Researcher: The target is an S24 family peptidase from Neisseriaceae: MVKVRGDSMRGVLENDDTILVDHTQITPTDDIYAIRLGDEVFVKRIQRLPNKLRVVSVNPDYEPFEIDLSDDNSNFSIIGKVVWLGRVL

The starting minibinder is: SLRMRKELAAKVMKGYVKQKYGIDIDIERDIDVKQDPDDPDILNIDIDNTGSKQPLSIKKKAKITFEKDGDGNTLQIMTIKLQTVYLN

Predicted complex (target, then binder):
Amino acid sequence: MVKVRGDSMRGVLENDDTILVDHTQITPTDDIYAIRLGDEVFVKRIQRLPNKLRVVSVNPDYEPFEIDLSDDNSNFSIIGKVVWLGRVL
Amino acid sequence: SLRMRKELAAKVMKGYVKQKYGIDIDIERDIDVKQDPDDPDILNIDIDNTGSKQPLSIKKKAKITFEKDGDGNTLQIMTIKLQTVYLN
């Protein structure tokens, strides 16, 4: 397992950090969200564009991608907005 | 383990309430965490400091679930749904 792939949010989130996601805030704004792609959950910055969302990692070494909101075949969904983060000891 | 998840949930809620409302609640006195009777992956949280002599009070209910990070990280991802409790 290559651990480097787990650093897409380096500088904002680290391993063993805890985040709290507010499931009632699923309308995307330009902020950090937990999203579901297929069966997997990711924490990403979302940028709102006309008819599209740009999904951006905090780490600039990772390329952003876009989700077409006009396409209803998406295996994409927004779980909710990240409203708290911290390292709990 | 369920005990560890309950402890984590209580600590996170204390931090969140302080950040959002400026209220420093006591985990043992003010927070009750129970596993949902119908779904073992849900924790029901009752937050209530109205019985204490604090200058600011809060009474809320929340449901928390845990998610795995798809990037292979060891992040603890807790999803919350706050519920408004009307007492008056």

Modeller: Nothing here is measured; all structures and effects on binding are computed.

Researcher: Imagine the starting design with V12L+D69H+L75F+Q76N. How would its affinity compare?

Modeller: Lower, by prediction. Position 12 lies in the binder's first helix, 69 in its third strand, and 75 and 76 in its fourth. Neither version docks convincingly, so contacts cannot explain the drop. The starting sequence remains the working design.

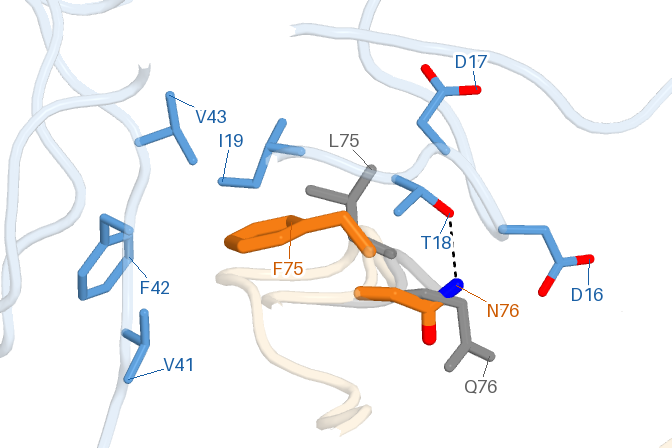
L75F+Q76N near the target's Asp16 to Ile19 and Val41 to Val43, with old side chains gray, new ones orange and target residues blue. In every panel, a dashed line is a polar contact in that particular model; the text follows the consensus of the predictions, so the two can differ.

Researcher: Is Q76A alone a help, a hindrance or neither?

Modeller: A large predicted help. A credible complex appears, with Ala76 resting against the target's Leu20 and forming backbone hydrogen bonds with its Ile19 and Val21. The binder's fourth strand thus pairs with a target strand, probably more easily with a small nonpolar side chain than with a long polar one. This becomes the working design.

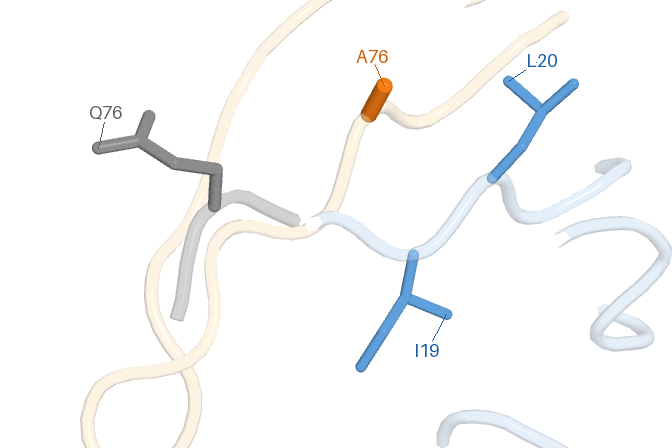
Q76A beside the target's Ile19 and Leu20, with the old binder laid onto the new pose.

Researcher: Does I77A reduce affinity?

Modeller: Yes, predicted affinity falls sharply. Ile77, on that same binder strand, lies against the target's Val21, His23 and Ile79, whereas alanine only grazes Val21 and Ile79. Neighbouring contacts rearrange too. This pose seems to need the larger side chain, so isoleucine stays.

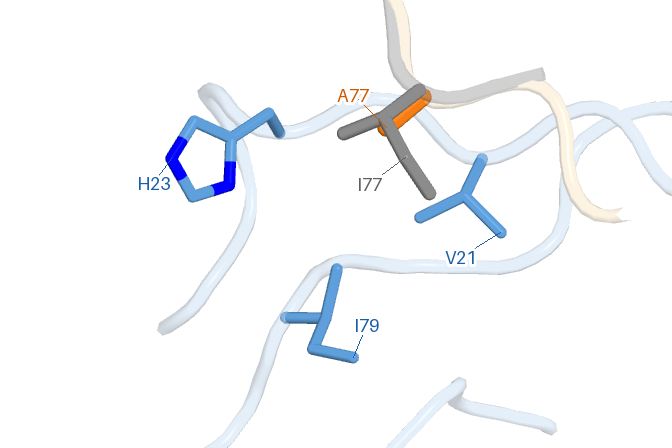
I77A with the target's Val21, His23 and Ile79.

Researcher: Does G15A+A62I compromise binding?

Modeller: No, it's a predicted improvement. In the binder's helix, Gly15 offers the target's Trp84 a backbone hydrogen bond, while Ala15 offers nonpolar contact and should favor the helix. Position 62, in the third strand, stays off the target. The binder's Met13 also reaches target Leu20, and its Ile80 backbone bonds to target Thr24. Neither substitution can take sole credit, and both join the working design.

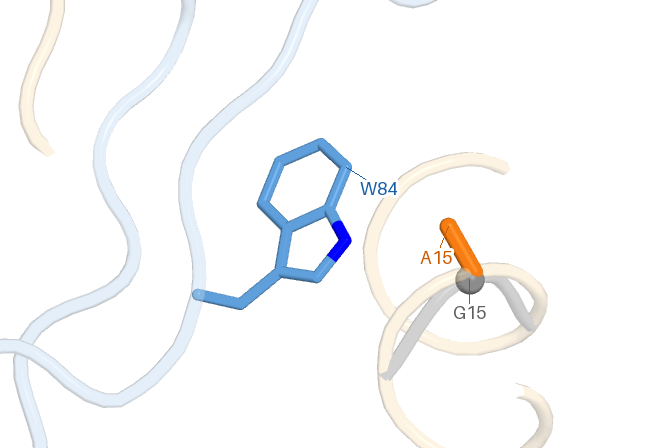
G15A next to the target's Trp84.

Researcher: Is K61R+Q83R harmful or helpful?

Modeller: Very harmful, the prediction suggests. These positions, in the binder's third and fourth strands, have no lasting target contact before or after. The bond from binder Ile80 to target Thr24 disappears, though the cause is unclear. The pair is dropped.

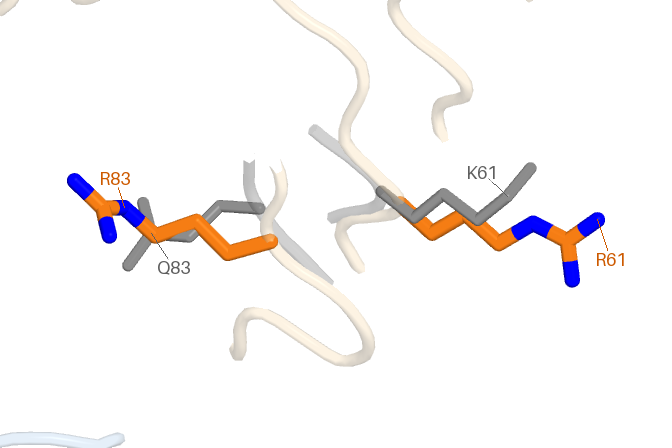
K61R+Q83R, with no target residue close enough to draw.

Researcher: What should D46V+Q83R do to target engagement?

Modeller: Probably weaken it greatly. Neither position 46, in the binder's second strand, nor 83 engages the target, yet the pose moves. The binder's Thr74 gains bonds to target Asn15 and Asp16, but its Asp69 and Gly70 lose target Val41, and its Met13 loses target Leu20. The working design stands.

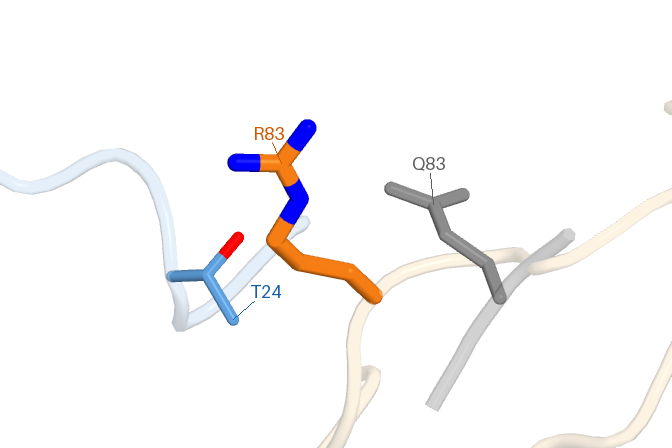
Q83R near the target's Thr24, with the old binder laid onto the new pose.

Researcher: How would a version differing only by I77V compare?

Modeller: Its predicted affinity is much lower. Valine, one carbon shorter, still meets the target's His23 and Ile79, but binder Ile80 loses its bond to target Thr24. A looser fit in this pose is plausible, although the contacts hardly explain so large a drop. Isoleucine is retained.

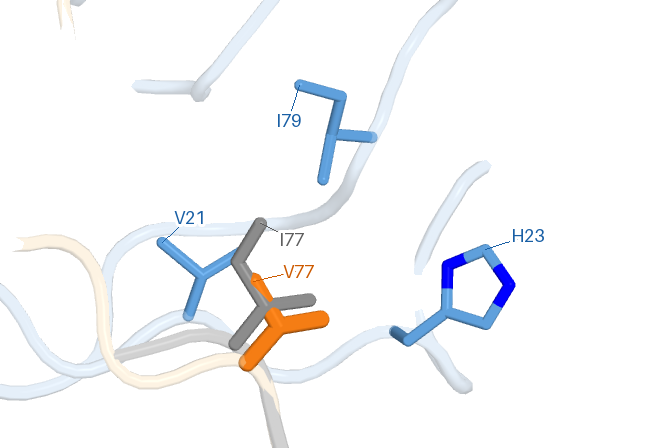
I77V among the target's Val21, His23 and Ile79.

Researcher: And your verdict on I77V+Q83R?

Modeller: A major hindrance, as modelled. Val77 again keeps the target's His23 and Ile79, Arg83 finds no partner, and the bond to target Thr24 is lost. Arginine offers no rescue, and neither substitution is kept.

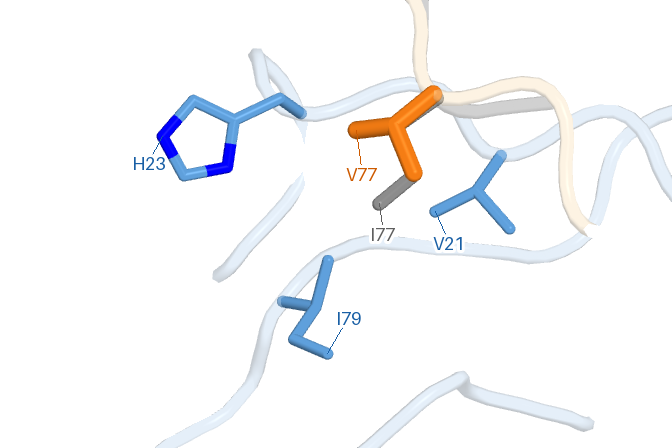
I77V, from the paired substitution, beside the target's Val21, His23 and Ile79.

Researcher: Does V12E+I77L lower affinity?

Modeller: Yes, steeply in the prediction, and no reliable docking remains. The binder's Val12 normally nestles against target Thr18, Leu20 and Trp84, a largely nonpolar patch where burying a charge would be costly. Leucine also reshapes the side chain facing target His23 and Ile79, so either could be responsible. Both are discarded.

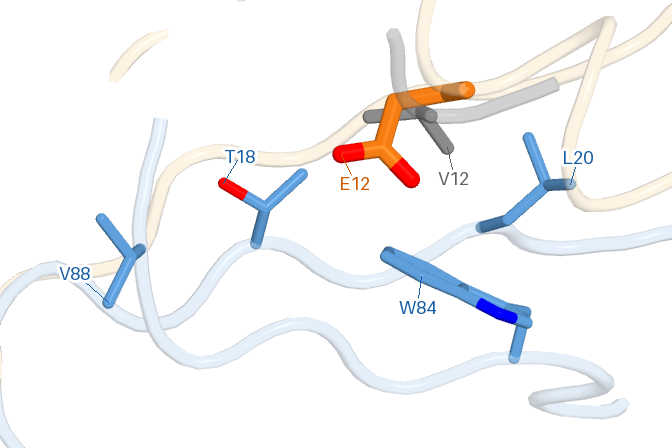
V12E with the target's Thr18, Leu20, Trp84 and Val88.

Researcher: Does L8A+V12Y+N73S+A76L compromise binding?

Modeller: Yes, severely by prediction; the complex is no longer well defined. The substitutions shrink binder Leu8 and Asn73, which touch target Val88 and Ile19 respectively, and enlarge Val12 and the strand-pairing Ala76. Gaps and crowding could both contribute. The working design is unchanged.

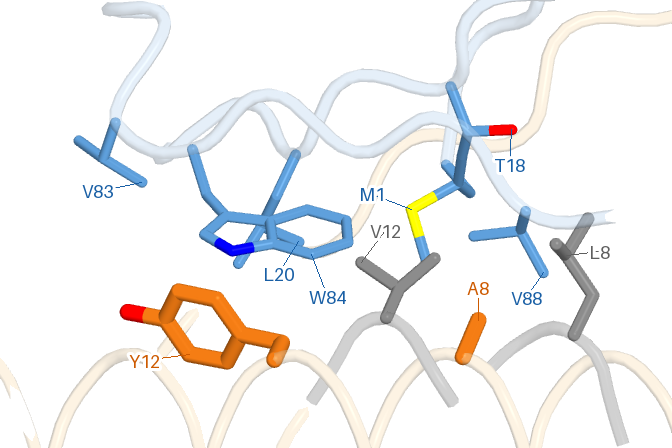
V12Y and L8A near the target's Thr18, Leu20, Trp84 and Val88.

Researcher: Is Q83R by itself harmful or helpful?

Modeller: Strongly harmful, according to the prediction. Neither glutamine nor arginine holds on to the target. Binder Ala76 gains contact with target Leu20, while the bond to target Thr24 goes. The effect looks indirect, and it could account for the earlier losses involving Arg83. Glutamine stays.

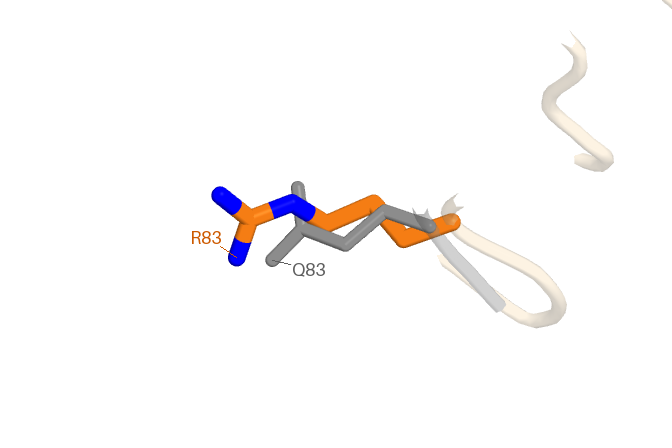
Q83R, with no target residue near enough to show.

Researcher: Predict the consequence of A15F+E67L+N73F+A76I.

Modeller: Probably far weaker engagement. On the target, Phe15 reaches Val88 as well as Trp84, Phe73 trades Ile19 for Leu13, and Ile76 keeps the strand pairing while touching Thr18 and Leu20. But replacing Glu67, in the binder's third strand, swaps a salt bridge with target Arg36 for contact with Val41, and binder Asp69 and Gly70 let go of that valine. The added nonpolar bulk apparently fails to compensate, and the candidate is set aside.

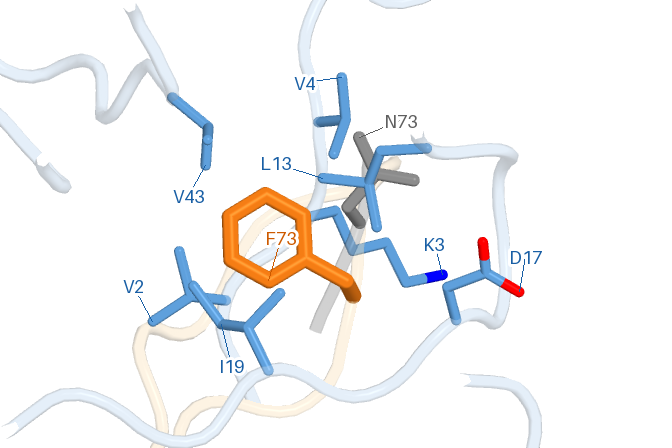
N73F near the target's Val4, Leu13, Asp17 and Ile19.

Researcher: Imagine the working design with P37K+K81L. How does affinity compare?

Modeller: Roughly unchanged, by prediction. Position 37 is in a binder loop and 81 in the fourth strand, and neither has a persistent target contact in either form. They are not carried forward.

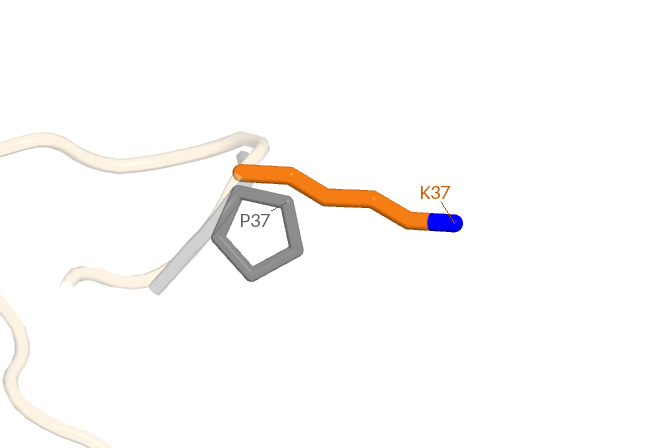
P37K, with no target residue within drawing range.

Researcher: Would you call K60A+K61R+I77V+L82N a help, a hindrance or neither?

Modeller: A predicted help, with a changed pose. The binder's fourth strand slides along the target: Val77 meets target Ile19 instead of His23 and Ile79, and Ala76 now pairs with target Asp17 and Ile19. Binder Lys68 takes over from Gly70 in backbone bonding to target Val41. Asn82 merely brushes target Thr24, while positions 60 and 61 in the third strand stay clear. Valine's new surroundings may explain why it is now tolerated, but no single substitution earns the credit. All four enter the working design.

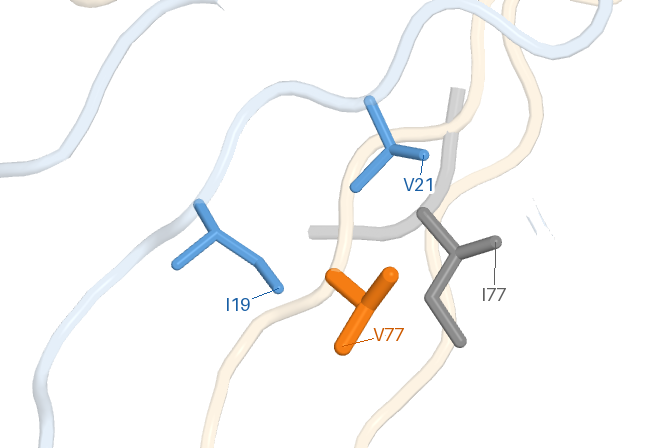
I77V by the target's Ile19 and Val21, with the old binder laid onto the new pose.

Researcher: Does Q83R reduce affinity in this background?

Modeller: No, predicted affinity holds about steady. Where glutamine had no partner, arginine forms a salt bridge with the target's Asp22 and a hydrogen bond to its Thr24. These may do little more than replace interactions with water. The working design keeps glutamine.

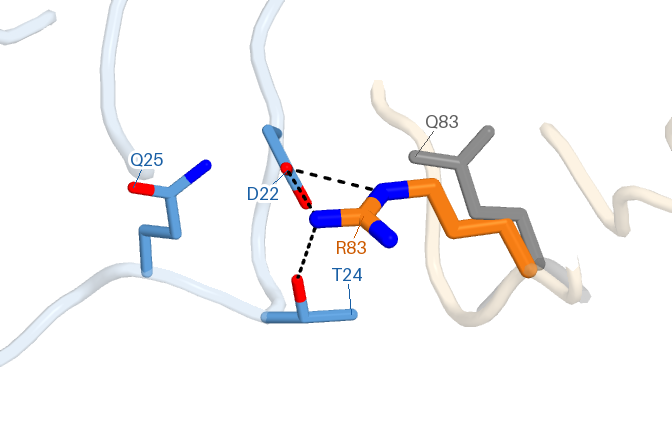
Q83R with the target's Asp22, Thr24 and Gln25.

Researcher: Does E67N+G70N compromise binding?

Modeller: Yes, heavily in the model. Neutral Asn67 still touches target Val41 but loses the salt bridge to Arg36. In the binder's loop, Asn70 presses on target Phe42, which glycine only skimmed. Binder Lys68 and Asn73 also lose bonds to target Val41 and Asn15 respectively. Lost charge or a less flexible loop could be responsible, and neither substitution is adopted.

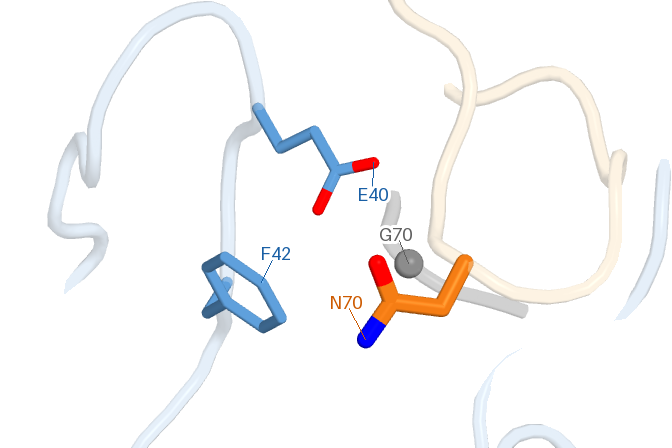
G70N beside the target's Glu40 and Phe42.

Researcher: Is V12M+A15V+Y16W+N73Q helpful or harmful?

Modeller: Very harmful, it is predicted, leaving no dependable binding arrangement. Binder Val12, Ala15 and Tyr16 all touch target Trp84, with Val12 and Tyr16 also covering Leu20, so enlarging them may overfill the site. Lengthening Asn73 could also disturb its bonds to the backbone of target Leu13 and Asn15. None is kept.

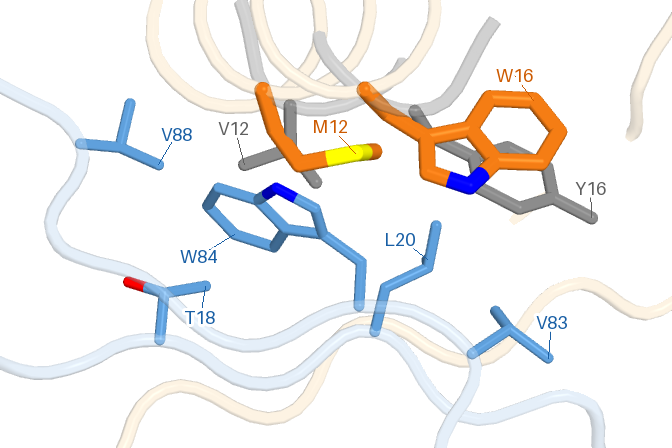
V12M and Y16W around the target's Leu20, Val83 and Trp84.

Researcher: What do you predict for Y16G+K68N+D69L+T79L?

Modeller: Much weaker engagement, probably. Glycine removes the ring lying against target Leu20, Val83 and Trp84, scarcely reaches Trp84, and may loosen the helix. Asn68 preserves the backbone bond to target Val41, Leu69 gains firmer contact with target Leu13, and Leu79 meets target Val21 rather than His23. Binder Asn73 and Thr74 lose bonds to the target's loop at Asn15 and Asp16. The missing ring is a plausible cause, though not isolated. The working design stands.

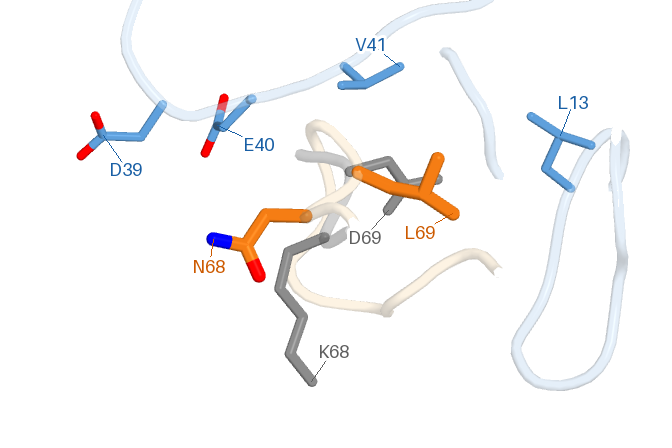
K68N and D69L near the target's Leu13, Asp39, Glu40 and Val41.

Researcher: How would affinity compare with only V12Y?

Modeller: Far lower, by prediction. Valine fits against the target's Leu20 and Trp84, whereas tyrosine leaves no trustworthy docked structure. The ring is probably too large for that space, so valine stays.

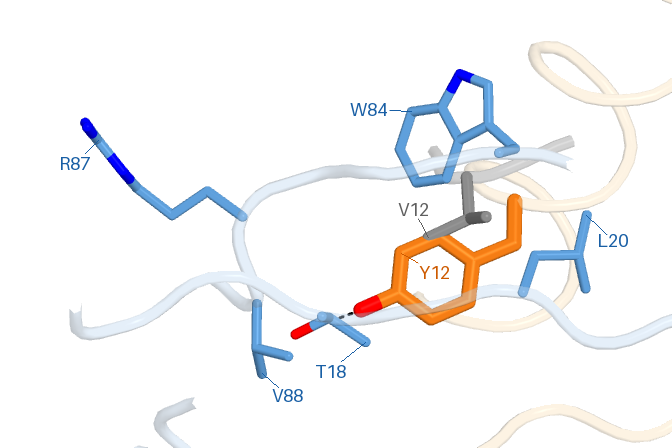
V12Y among the target's Thr18, Leu20, Trp84, Arg87 and Val88.

Researcher: Which design comes out best overall?

Modeller: The one carrying G15A+K60A+K61R+A62I+Q76A+I77V+L82N. It is predicted to bind far better than the start, with a confidently modelled interface: SLRMRKELAAKVMKAYVKQKYGIDIDIERDIDVKQDPDDPDILNIDIDNTGSKQPLSIKARIKITFEKDGDGNTLAVMTIKNQTVYLN

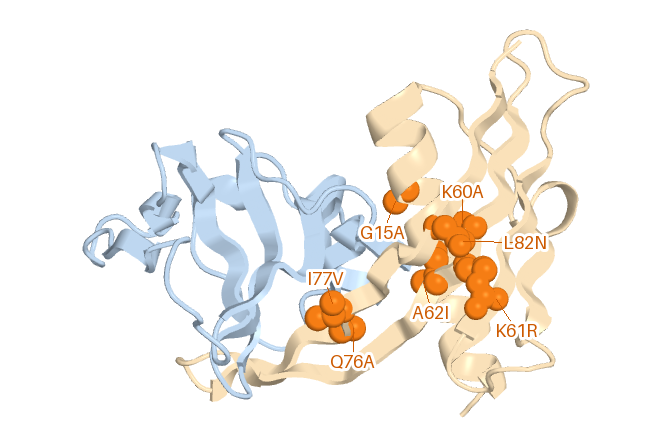
The final complex, with the target pale blue, the binder pale orange and side chains that differ from the start as orange spheres.

Researcher: What does this target want from a binder?

Modeller: The predictions favor a strand, binder positions 74 to 80, whose backbone pairs with the target from Asp16 to His23. Small alanine suits position 76, while Met78 and Ile80 provide nonpolar cover for target Leu20. Position 77 favors a branched nonpolar residue matched to the pose: isoleucine facing target His23 and Ile79, with valine tolerated facing Ile19.

They also favor a helix over the target's Leu20, Val83, Trp84 and Val88, with nonpolar Leu8, compact Val12 and Ala15, and aromatic Tyr16. Alongside, the best design has acidic Glu67 opposite target Arg36, the Lys68 backbone bonded to target Val41, and polar Asn73 holding the target's loop at Leu13 and Asn15.

The clearest things to avoid are tyrosine at 12 and glutamine at 76. Charge at 12, removing the ring at 16 and neutralizing 67 also look unfavorable, though only from combined substitutions. Extra contacts need not improve predicted binding, and a substitution's effect can change when the pose does.